The target is LAF_0524, a UPF0473 family protein from Limosilactobacillus fermentum. Its binding site combines strands, loops rich in acidic residues and a helical stretch bearing both polar and hydrophobic side chains. The binder is an antibody Fv.

Target sequence: MSEQTPRDDGEIFTLVDEAGNEELYKEAMRFQSPETGKWYICLYPLDEENDEEVGIQAFAFEEPTSEEDELELLPIENDAEWEMVQEVLNTFIDDDGNFNA

Starting design: VH: EVQLVESGGGLVQPGGSLRLSCAASGFVFKRRLMNWVRQAPGKGLEWVGEIDSKSNGGTTHYAESVKGRFTISRDDSKNSLYLQMNSLKTEDTAVYYCARGKSKNYIWIPKEGAYYPWGQGTTVTVSS VL: DIVMTQTPLSLSVTPGQPASISCKSSQSLVYNKKNTKLNWVLQKPGQSPQRLIYEASKRDSGVPDRFSGSGSGTDFTLKISRVEAEDVGVYYCMQDYSYWTFGQGTKLEIK

In silico complex, binder last:
Amino acid sequence: MSEQTPRDDGEIFTLVDEAGNEELYKEAMRFQSPETGKWYICLYPLDEENDEEVGIQAFAFEEPTSEEDELELLPIENDAEWEMVQEVLNTFIDDDGNFNA
Amino acid sequence: EVQLVESGGGLVQPGGSLRLSCAASGFVFKRRLMNWVRQAPGKGLEWVGEIDSKSNGGTTHYAESVKGRFTISRDDSKNSLYLQMNSLKTEDTAVYYCARGKSKNYIWIPKEGAYYPWGQGTTVTVSS
Amino acid sequence: DIVMTQTPLSLSVTPGQPASISCKSSQSLVYNKKNTKLNWVLQKPGQSPQRLIYEASKRDSGVPDRFSGSGSGTDFTLKISRVEAEDVGVYYCMQDYSYWTFGQGTKLEIK
């Protein structure tokens, strides 16, 4: 029996903006690509959670070697990789733009 | 609610300068790409240019008709977008609108009922 | 630049009758095999432009269901199933695949 994929509360991340301010982001989802073997995470700004639309940022990451290690978020610089992440994210968004659990 | 209010239009002579402003509210302005669009009297809509969020490099792009004469800037602390117009020509006479856009480096997920208003516009008249 | 071509440029319609506006782009507006970057914008007399349709076929909030968009690739159509007096104005197709470009506009009038 596999564990359920959707979670009640996504993990909260702190990112630093261009002015050096810390901003809270919430995990929308994470997944592993069977084609690349890499892990990806999709985040959105927590202060836009209830807005009429939200912009999703996506990153690659490597699994931490221990539970205390922070995830190291890496940019996605390959266009094909970016397109794949968008395609995966789109399978979890219904026609009204809501995430399906 | 999303609101955009343009200001700063007026009468100016050819060769003159003018600075337009767009005050934004009801959304997180610093994260959005913003556009300027104009409409000459009796004519259609014409895109003028864009500026992306600073987190996305703050890059600007312009229509060929205004390149080198117009400069778009933003002040995220004031939720304000600006259009500096230099070396104005009579063909720059138009109503100028600002409009919210979407950065290409994001995956945009609209929730049901997304709303994309344009402002009321501000009129620029370039005449002797 | 992506060129947007609208037809007709003017349309006169009896109230209650359908209307149809065509828009062609100089290149495909399909992004990432899924998203079609085609919008329809209405400017009513004396008003600012307002978006009606995004993603070729999706209605914005508050847009009546008598408006429908269709098409993919380079050929797009806006249909109004029953024209009402409040529908008068100029309709523009607009692409946001790249830097925005607009069609010439189609003026809709009631006859």
């Amino acid at each position: 029996m596999s564990e359920q994929t959707p979670r009640d509360d996504g993990e909260i991340f702190t990112l630093v903006d261009e002015a050096g301010n810390e901003e809270l982001y919430k995990e929308a989802m994470r997944f592993q690509s069977p084609e690349t073997g890499k892990w990806y995470i999709c985040l959105y700004p927590l202060d836009e959670e209830n807005d009429e639309e939200v912009g999703i940022q996506a990153f690659a990451f490597e699994e931490p070697t221990s539970e205390e290690d922070e995830l190291e978020l890496l940019p996605i610089e390959n266009d094909a990789e970016w397109e794949m992440v968008q395609e995966v994210l789109n399978t979890f968004i219904d026609d009204d733009g809501n995430f399906n659990a | 609610e999303v609101q955009l209010v343009e200001s700063g239009g007026g009468l100016v002579q050819p060769g003159g300068s003018l600075r337009l402003s767009c005050a934004a509210s009801g959304f997180v302005f610093k994260r959005r790409l913003m556009n300027w669009v104009r409409q000459a009297p009796g004519k259609g809509l014409e895109w003028v240019g864009e500026i992306d969020s600073k987190s996305n490099g703050g890059t600007t792009h312009y229509a060929e008709s205004v390149k080198g004469r117009f400069t778009i800037s933003r002040d995220d602390s004031k939720n304000s977008l600006y259009l500096q117009m230099n070396s104005l020509k009579t063909e720059d006479t138009a109503v100028y609108y600002c409009a919210r856009g979407k950065s290409k480096n994001y995956i945009w997920i609209p929730k049901e009922g997304a709303y994309y208003p344009w402002g009321q516009g501000t009129t620029v008249t370039v005449s002797s | 630049d992506i060129v947007m071509t609208q037809t007709p440029l003017s349309l006169s319609v009896t109230p209650g009758q359908p209307a149809s506006i065509s828009c062609k782009s100089s290149q495909s507006l399909v992004y990432n095999k899924k998203n079609t970057k085609l919008n329809w914008v209405l400017q009513k007399p004396g008003q600012s432009p307002q978006r009606l349709i995004y993603e070729a076929s999706k209605r914005d909030s508050g847009v009546p269901d008598r408006f429908s968009g269709s098409g993919s690739g380079t050929d797009f159509t806006l249909k109004i199933s029953r024209v009402e007096a409040e529908d008068v104005g100029v309709y523009y197709c607009m692409q946001d695949y790249s830097y925005w470009t607009f069609g010439q506009g189609t003026k809709l009038e009631i006859k």

All structures and changes in binding described here come from computation, not experiment. Binder residues carry the prefix H: or L: for the heavy or light chain, and target residues carry none; numbering is sequential along each chain. Each step edits the best design so far, and edits are carried forward only where stated.

The first step examines H:N105→R in CDR-H3, where the asparagine only grazes W82. Predicted binding is slightly enhanced, and the edit is kept. The arginine rests on W82, hydrogen-bonds to the backbone of I76 and forms a salt bridge with D79, so its greater reach probably accounts for the gain.

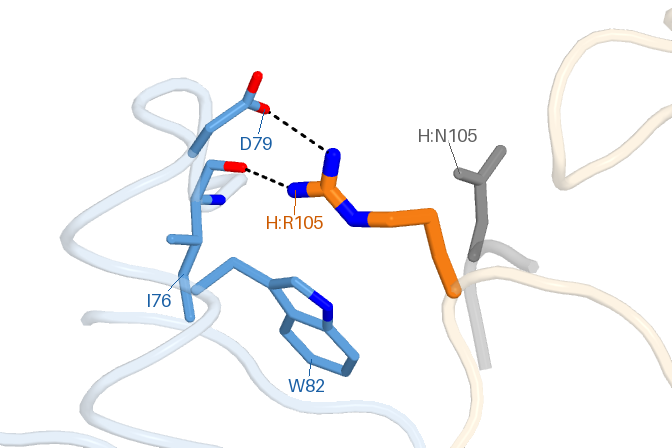
H:N105→R near I76, D79 and W82, with the old side chain in gray, the new one in orange and target residues in blue. Each close-up shows one of several predicted models, with close polar atoms joined by dashes; the description keeps to bonds found in a majority of the models.

H:Y116→H replaces a CDR-H3 tyrosine that lies against E53 and hydrogen-bonds to it. In short, the prediction is for no change in binding. The histidine scarcely reaches E53, which suggests that the tyrosine's contact is dispensable.

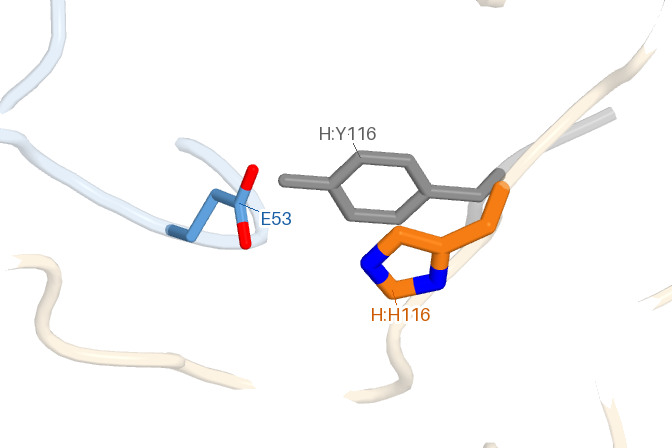
H:Y116→H beside E53.

In CDR-L1, L:N32→S shortens a side chain that sits against Q86. The variant's affinity is estimated to be lower than that of the best design so far. Serine keeps little contact with Q86, while L:K34 shifts from N90 to E87 and H:R105 loses D79 and W82. The asparagine may help seat the binder along the helix.

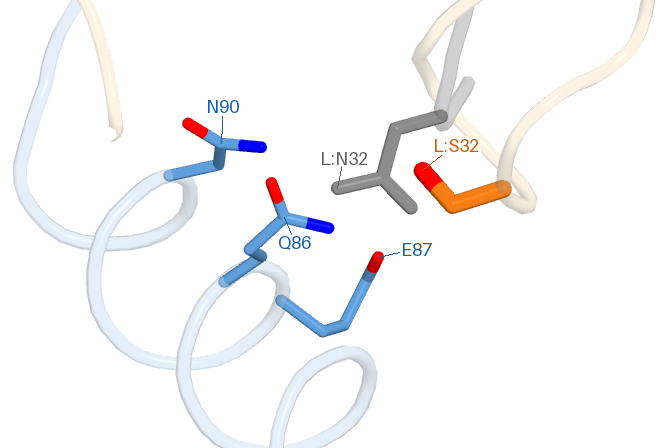
L:N32→S with Q86, E87 and N90.

H:I109→V trims a CDR-H3 residue that pairs with the backbone of V54 and nestles among I56, I93, G97 and F99. The computed result is a probable impairment. Valine keeps the backbone bond but loses I56 and F99, and H:R105 and L:N32 also shed contacts. In this setting, the smaller side chain may fill the hydrophobic patch less well.

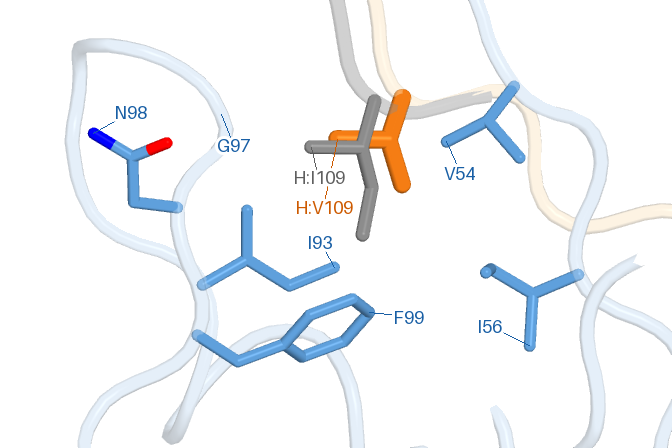
H:I109→V among V54, I56, I93, G97 and F99.

L:K34→R alters a CDR-L1 lysine that leans on N90 and hydrogen-bonds to the backbones of N90 and I93. This form is predicted to grip the target about as tightly. Arginine adds contacts with D94 and a salt bridge with D95, but such interactions may do little more than replace those with water.

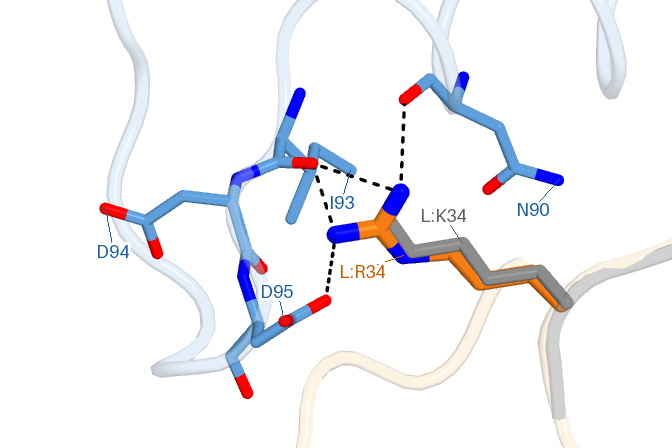
L:K34→R with N90, I93, D94 and D95.

The next step combines H:I107→F/H:I109→V/L:K34→R. In CDR-H3, H:I107 pairs with the backbone of I56 and touches W82, Q86 and L89, while H:I109 and L:K34 start with the contacts just described. The combination makes for a far better binder in the model, and all three edits are carried forward.

The phenylalanine keeps the backbone bond and spans I56, Q86, L89, N90 and I93, bridging strand and helix. H:V109 now touches I56 and F99, and H:K104 gains a backbone hydrogen bond with W82, although H:R105 loses D79. L:R34 stays on N90 and I93. Since neither companion edit helps alone, the broad aromatic ring is the likeliest source of the gain, but it is not tested separately and the edits may cooperate.

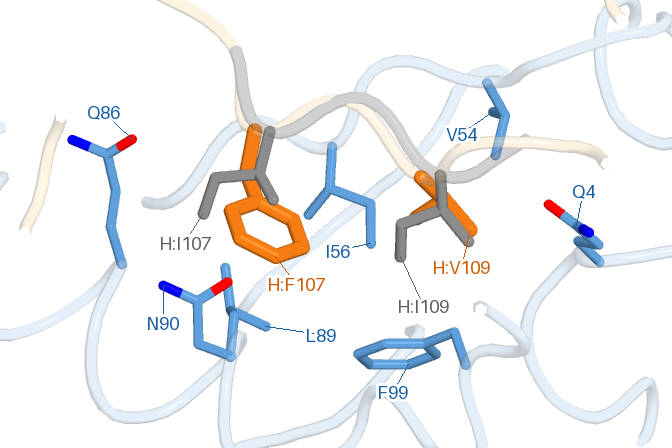
H:I107→F/H:I109→V with V54, I56, Q86, L89, N90 and F99.

H:Y106→T removes a neighbouring ring that lies over G55 and Q57. Modelled binding is essentially unaffected. Threonine retains only the G55 contact, so covering Q57 seems to matter little, or is offset by small shifts elsewhere.

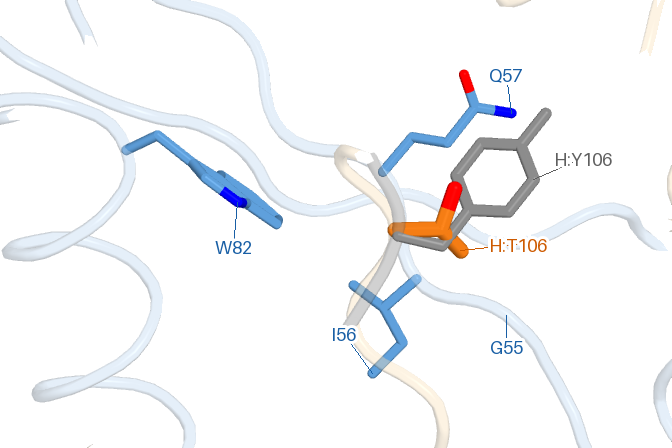
H:Y106→T near G55, I56 and Q57.

H:V109→W puts the largest side chain where valine bonds to the V54 backbone and touches I56 and F99. The forecast here is far worse binding. The binder no longer has a reliably modelled position on the target, so no new contacts can be trusted. The indole is probably too bulky for a space that accepts valine or isoleucine.

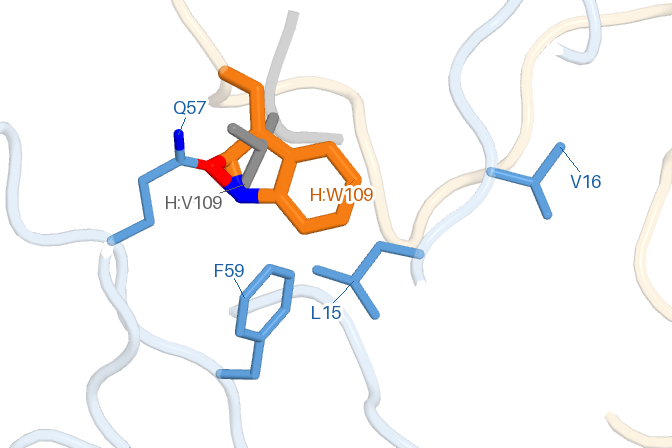
H:V109→W, with the old binder laid onto the new pose, near L15, V16, Q57 and F59.

H:V28→Y/H:K30→I/L:N32→Y changes both CDR1 loops. H:V28 brushes D47 and E48, H:K30 forms salt bridges with D17 and E23, and L:N32 rests on Q86. Estimated affinity falls below that of the best design so far. Both tyrosines gain contacts, H:Y28 around E23, P45 and the acidic loop, and L:Y32 with E83 and Q86. However, H:I30 finds no lasting partner, and H:R31 loses its bridges to E23 and D47. The lost charge pairs plausibly outweigh the added packing, though no single edit can be blamed.

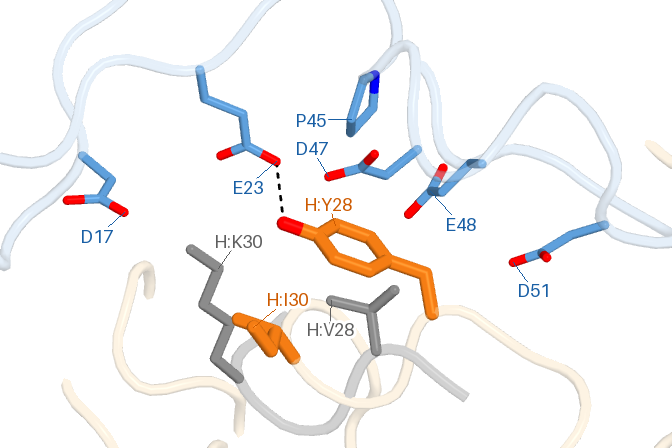
H:V28→Y/H:K30→I with D17, E23, P45, D47, E48 and D51.

H:Y116→N returns to the tyrosine that packs and hydrogen-bonds against E53. The calculation points to a slight improvement, and the edit is retained. The asparagine makes no persistent contact with the target, so the contacts do not explain the gain.

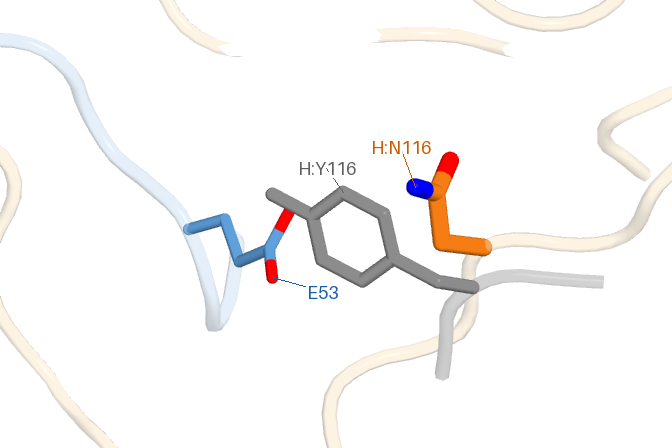
H:Y116→N beside E53.

In CDR-H2, H:S55→K replaces a serine in marginal contact with E18. This form is expected to hold the target far less tightly. The lysine hydrogen-bonds to Q57, and salt bridges rearrange: H:K54 and H:R100 gain E18 and E52, while H:K30 and H:K102 lose D17 and E53. Another positive charge beside H:K54 may be unfavorable, but these exchanges do not account for the size of the loss.

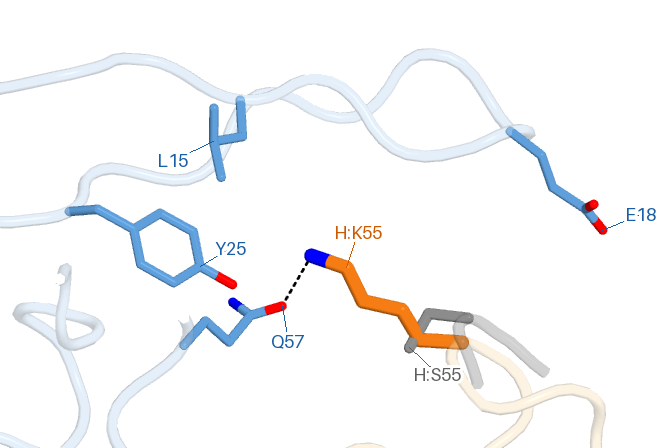
H:S55→K with L15, E18, Y25 and Q57.

L:R34→K restores the original lysine where arginine lies against N90 and I93. The predicted result is an essentially unchanged binder. Lysine touches N90 and hydrogen-bonds to its backbone, so either long, basic residue appears to serve.

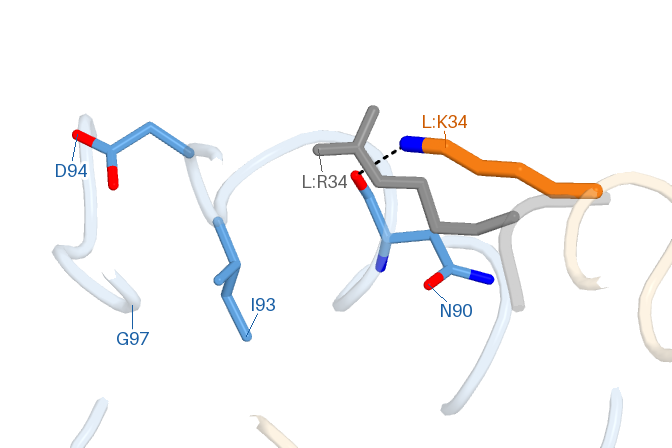
L:R34→K near N90, I93, D94 and G97.

H:S55→Y is examined next, again at the serine that skims E18. Computed binding stays about the same. The tyrosine packs and hydrogen-bonds against E23, while H:K30 trades D17 for D47. Tolerance of so large a ring suggests that the difficulty with lysine lies in charge more than bulk.

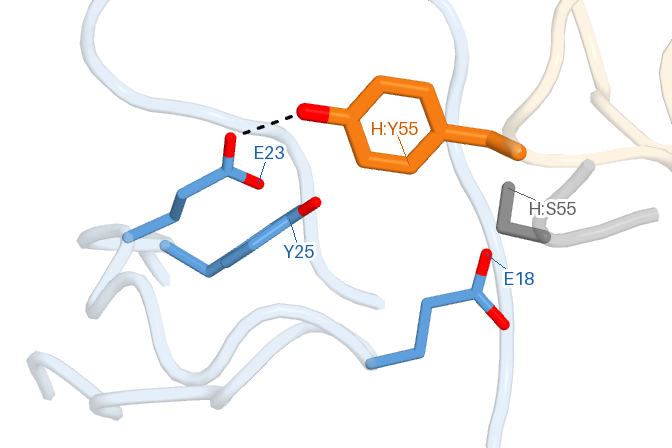
H:S55→Y with E18, E23 and Y25.

H:Y106→M exchanges the ring over G55 and Q57 for a flexible chain. Briefly put, no change in binding is expected. Methionine covers both residues and, like threonine, implies that this position need not be aromatic.

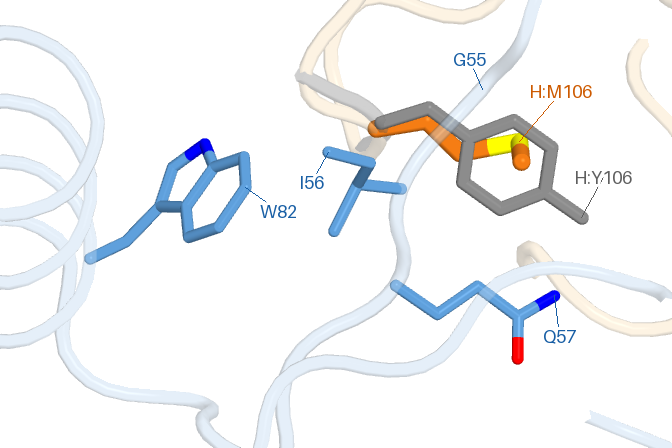
H:Y106→M near G55, I56 and Q57.

H:K30→G removes the side chain that pairs with D17 and E23. The variant's affinity is estimated to be lower than that of the best design so far. Glycine has no stable contact with the target, and several CDR-H3 contacts also lapse. This single edit supports a role for the positive charge, although glycine may also loosen the loop.

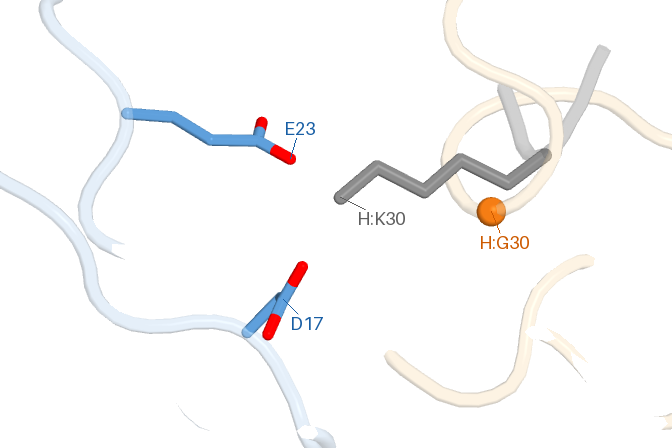
H:K30→G with D17 and E23.

H:S55→R/L:N32→T/L:Y54→K spans both chains. H:S55 and the framework residue L:Y54 lightly touch E18 and E53, respectively, while L:N32 hydrogen-bonds to Q86 and makes a backbone hydrogen bond with N90. The modelled effect is an impairment. H:R55 reaches E18 and Q57, L:T32 engages N90 but not Q86, and L:K54 has no consistent partner. The result echoes both the lysine at H:55 and the serine at L:32, but the contributions cannot be separated.

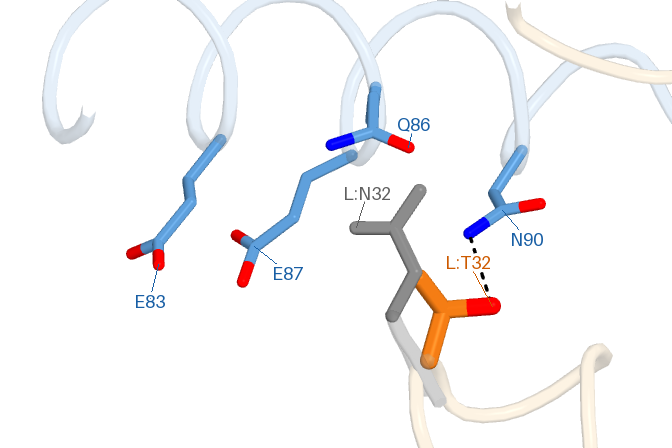
L:N32→T with E83, Q86, E87 and N90.

H:V28→K/H:R31→F/L:N32→Q includes the CDR-H1 arginine that rests on P45 and forms salt bridges with E23, D47 and E48. H:V28 sits at the fringe of D47 and E48, and L:N32 engages Q86 and N90. This form is predicted to grip the target far less tightly. H:F31 touches P45 and E48 but cannot pair with the acids, and H:K28 meets D47 and D51 without forming a salt bridge. L:Q32 stays on the helix but lacks the hydrogen bond to Q86. Loss of the arginine's charge network is a plausible cause, though it is not isolated.

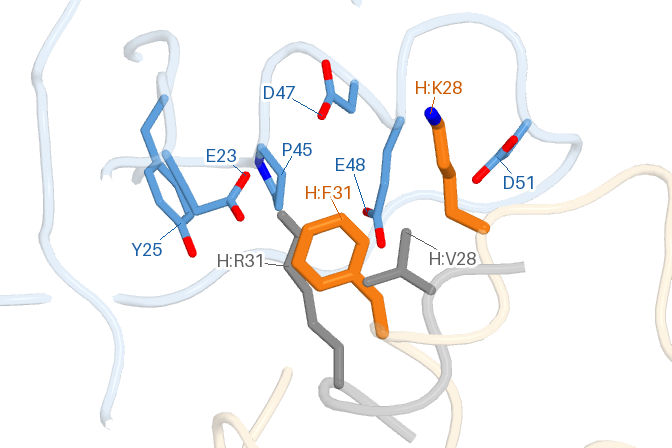
H:V28→K/H:R31→F with E23, P45, D47, E48 and D51.

H:K30→R/H:V109→I/H:K111→L edits the lysine paired with D17 and E23, the valine on I56 and F99, and a CDR-H3 lysine lying against E52. Together they make for a binder of similar predicted strength. H:R30 keeps only the E23 bridge, H:I109 reproduces the valine's contacts, and H:L111 lies along D51, E52 and E53, pairing with the E52 backbone. The interface chemistry seems largely preserved, although small gains and losses could cancel.

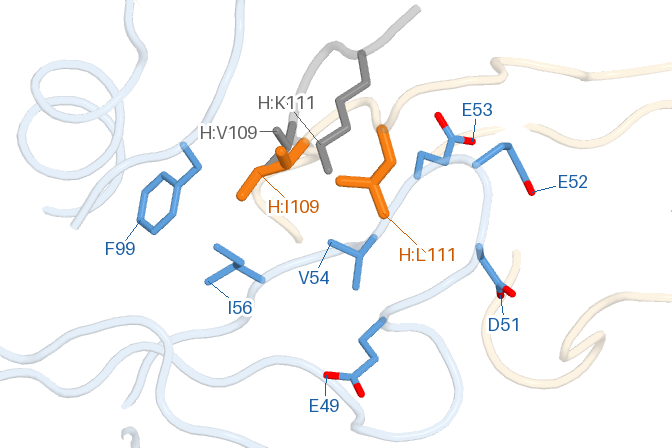
H:V109→I/H:K111→L with D51, E52, E53, V54, I56 and F99.

H:F107→I/H:V109→I/H:E112→D restores both starting isoleucines and shortens a glutamate that has no regular target contact. Beforehand, H:F107 stretches from I56 across the helix to I93, and H:V109 touches I56 and F99. Predicted binding is greatly diminished. H:I107 keeps its backbone bond and regains W82 but loses packing against I56, N90 and I93. H:I109 adds I93 and G97, and H:D112 just reaches E52. Because isoleucine at H:109 is tolerated in the preceding step, loss of the ring is the likeliest explanation, though the aspartate may contribute.

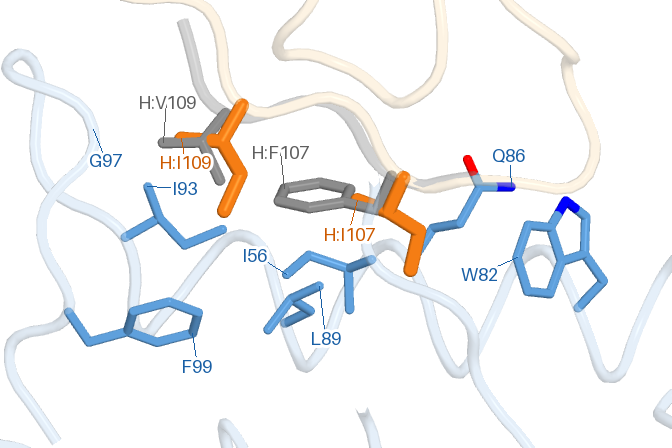
H:F107→I/H:V109→I with I56, W82, Q86, L89, I93 and F99.

The best design overall carries H:N105→R/H:I107→F/H:I109→V/H:Y116→N/L:K34→R. It is predicted to bind far better than the starting design, and its interface is modelled with confidence.

Final design: VH: EVQLVESGGGLVQPGGSLRLSCAASGFVFKRRLMNWVRQAPGKGLEWVGEIDSKSNGGTTHYAESVKGRFTISRDDSKNSLYLQMNSLKTEDTAVYYCARGKSKRYFWVPKEGAYNPWGQGTTVTVSS VL: DIVMTQTPLSLSVTPGQPASISCKSSQSLVYNKRNTKLNWVLQKPGQSPQRLIYEASKRDSGVPDRFSGSGSGTDFTLKISRVEAEDVGVYYCMQDYSYWTFGQGTKLEIK

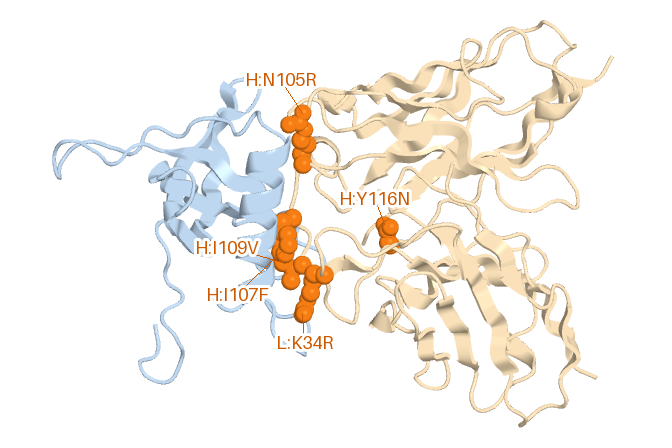
The whole final complex, with the target in pale blue, the binder in pale orange and side chains that differ from the start as orange spheres.

Against this target, the predictions favor a CDR-H3 that pairs backbone to backbone with V54 and I56, with H:W108 lying over E53, V54 and G55. The preferred hydrophobic core combines phenylalanine at H:107, reaching from strand to helix, with a compact branched residue, valine or isoleucine, at H:109. Around it, they favor basic side chains at H:30 and H:31 to meet D17, E23, D47 and E48, and asparagine at L:32 against Q86. Arginine at H:105 and asparagine at H:116 bring slight predicted gains, although neither holds a steady contact in the final complex. H:106 accepts tyrosine, threonine or methionine, and L:34 accepts lysine or arginine.

The predictions argue against tryptophan at H:109, removing the CDR-H1 charges and shrinking L:32 to serine. They also disfavor a basic residue at H:55, which suggests that even on so acidic a surface, the value of a positive charge depends on where it sits.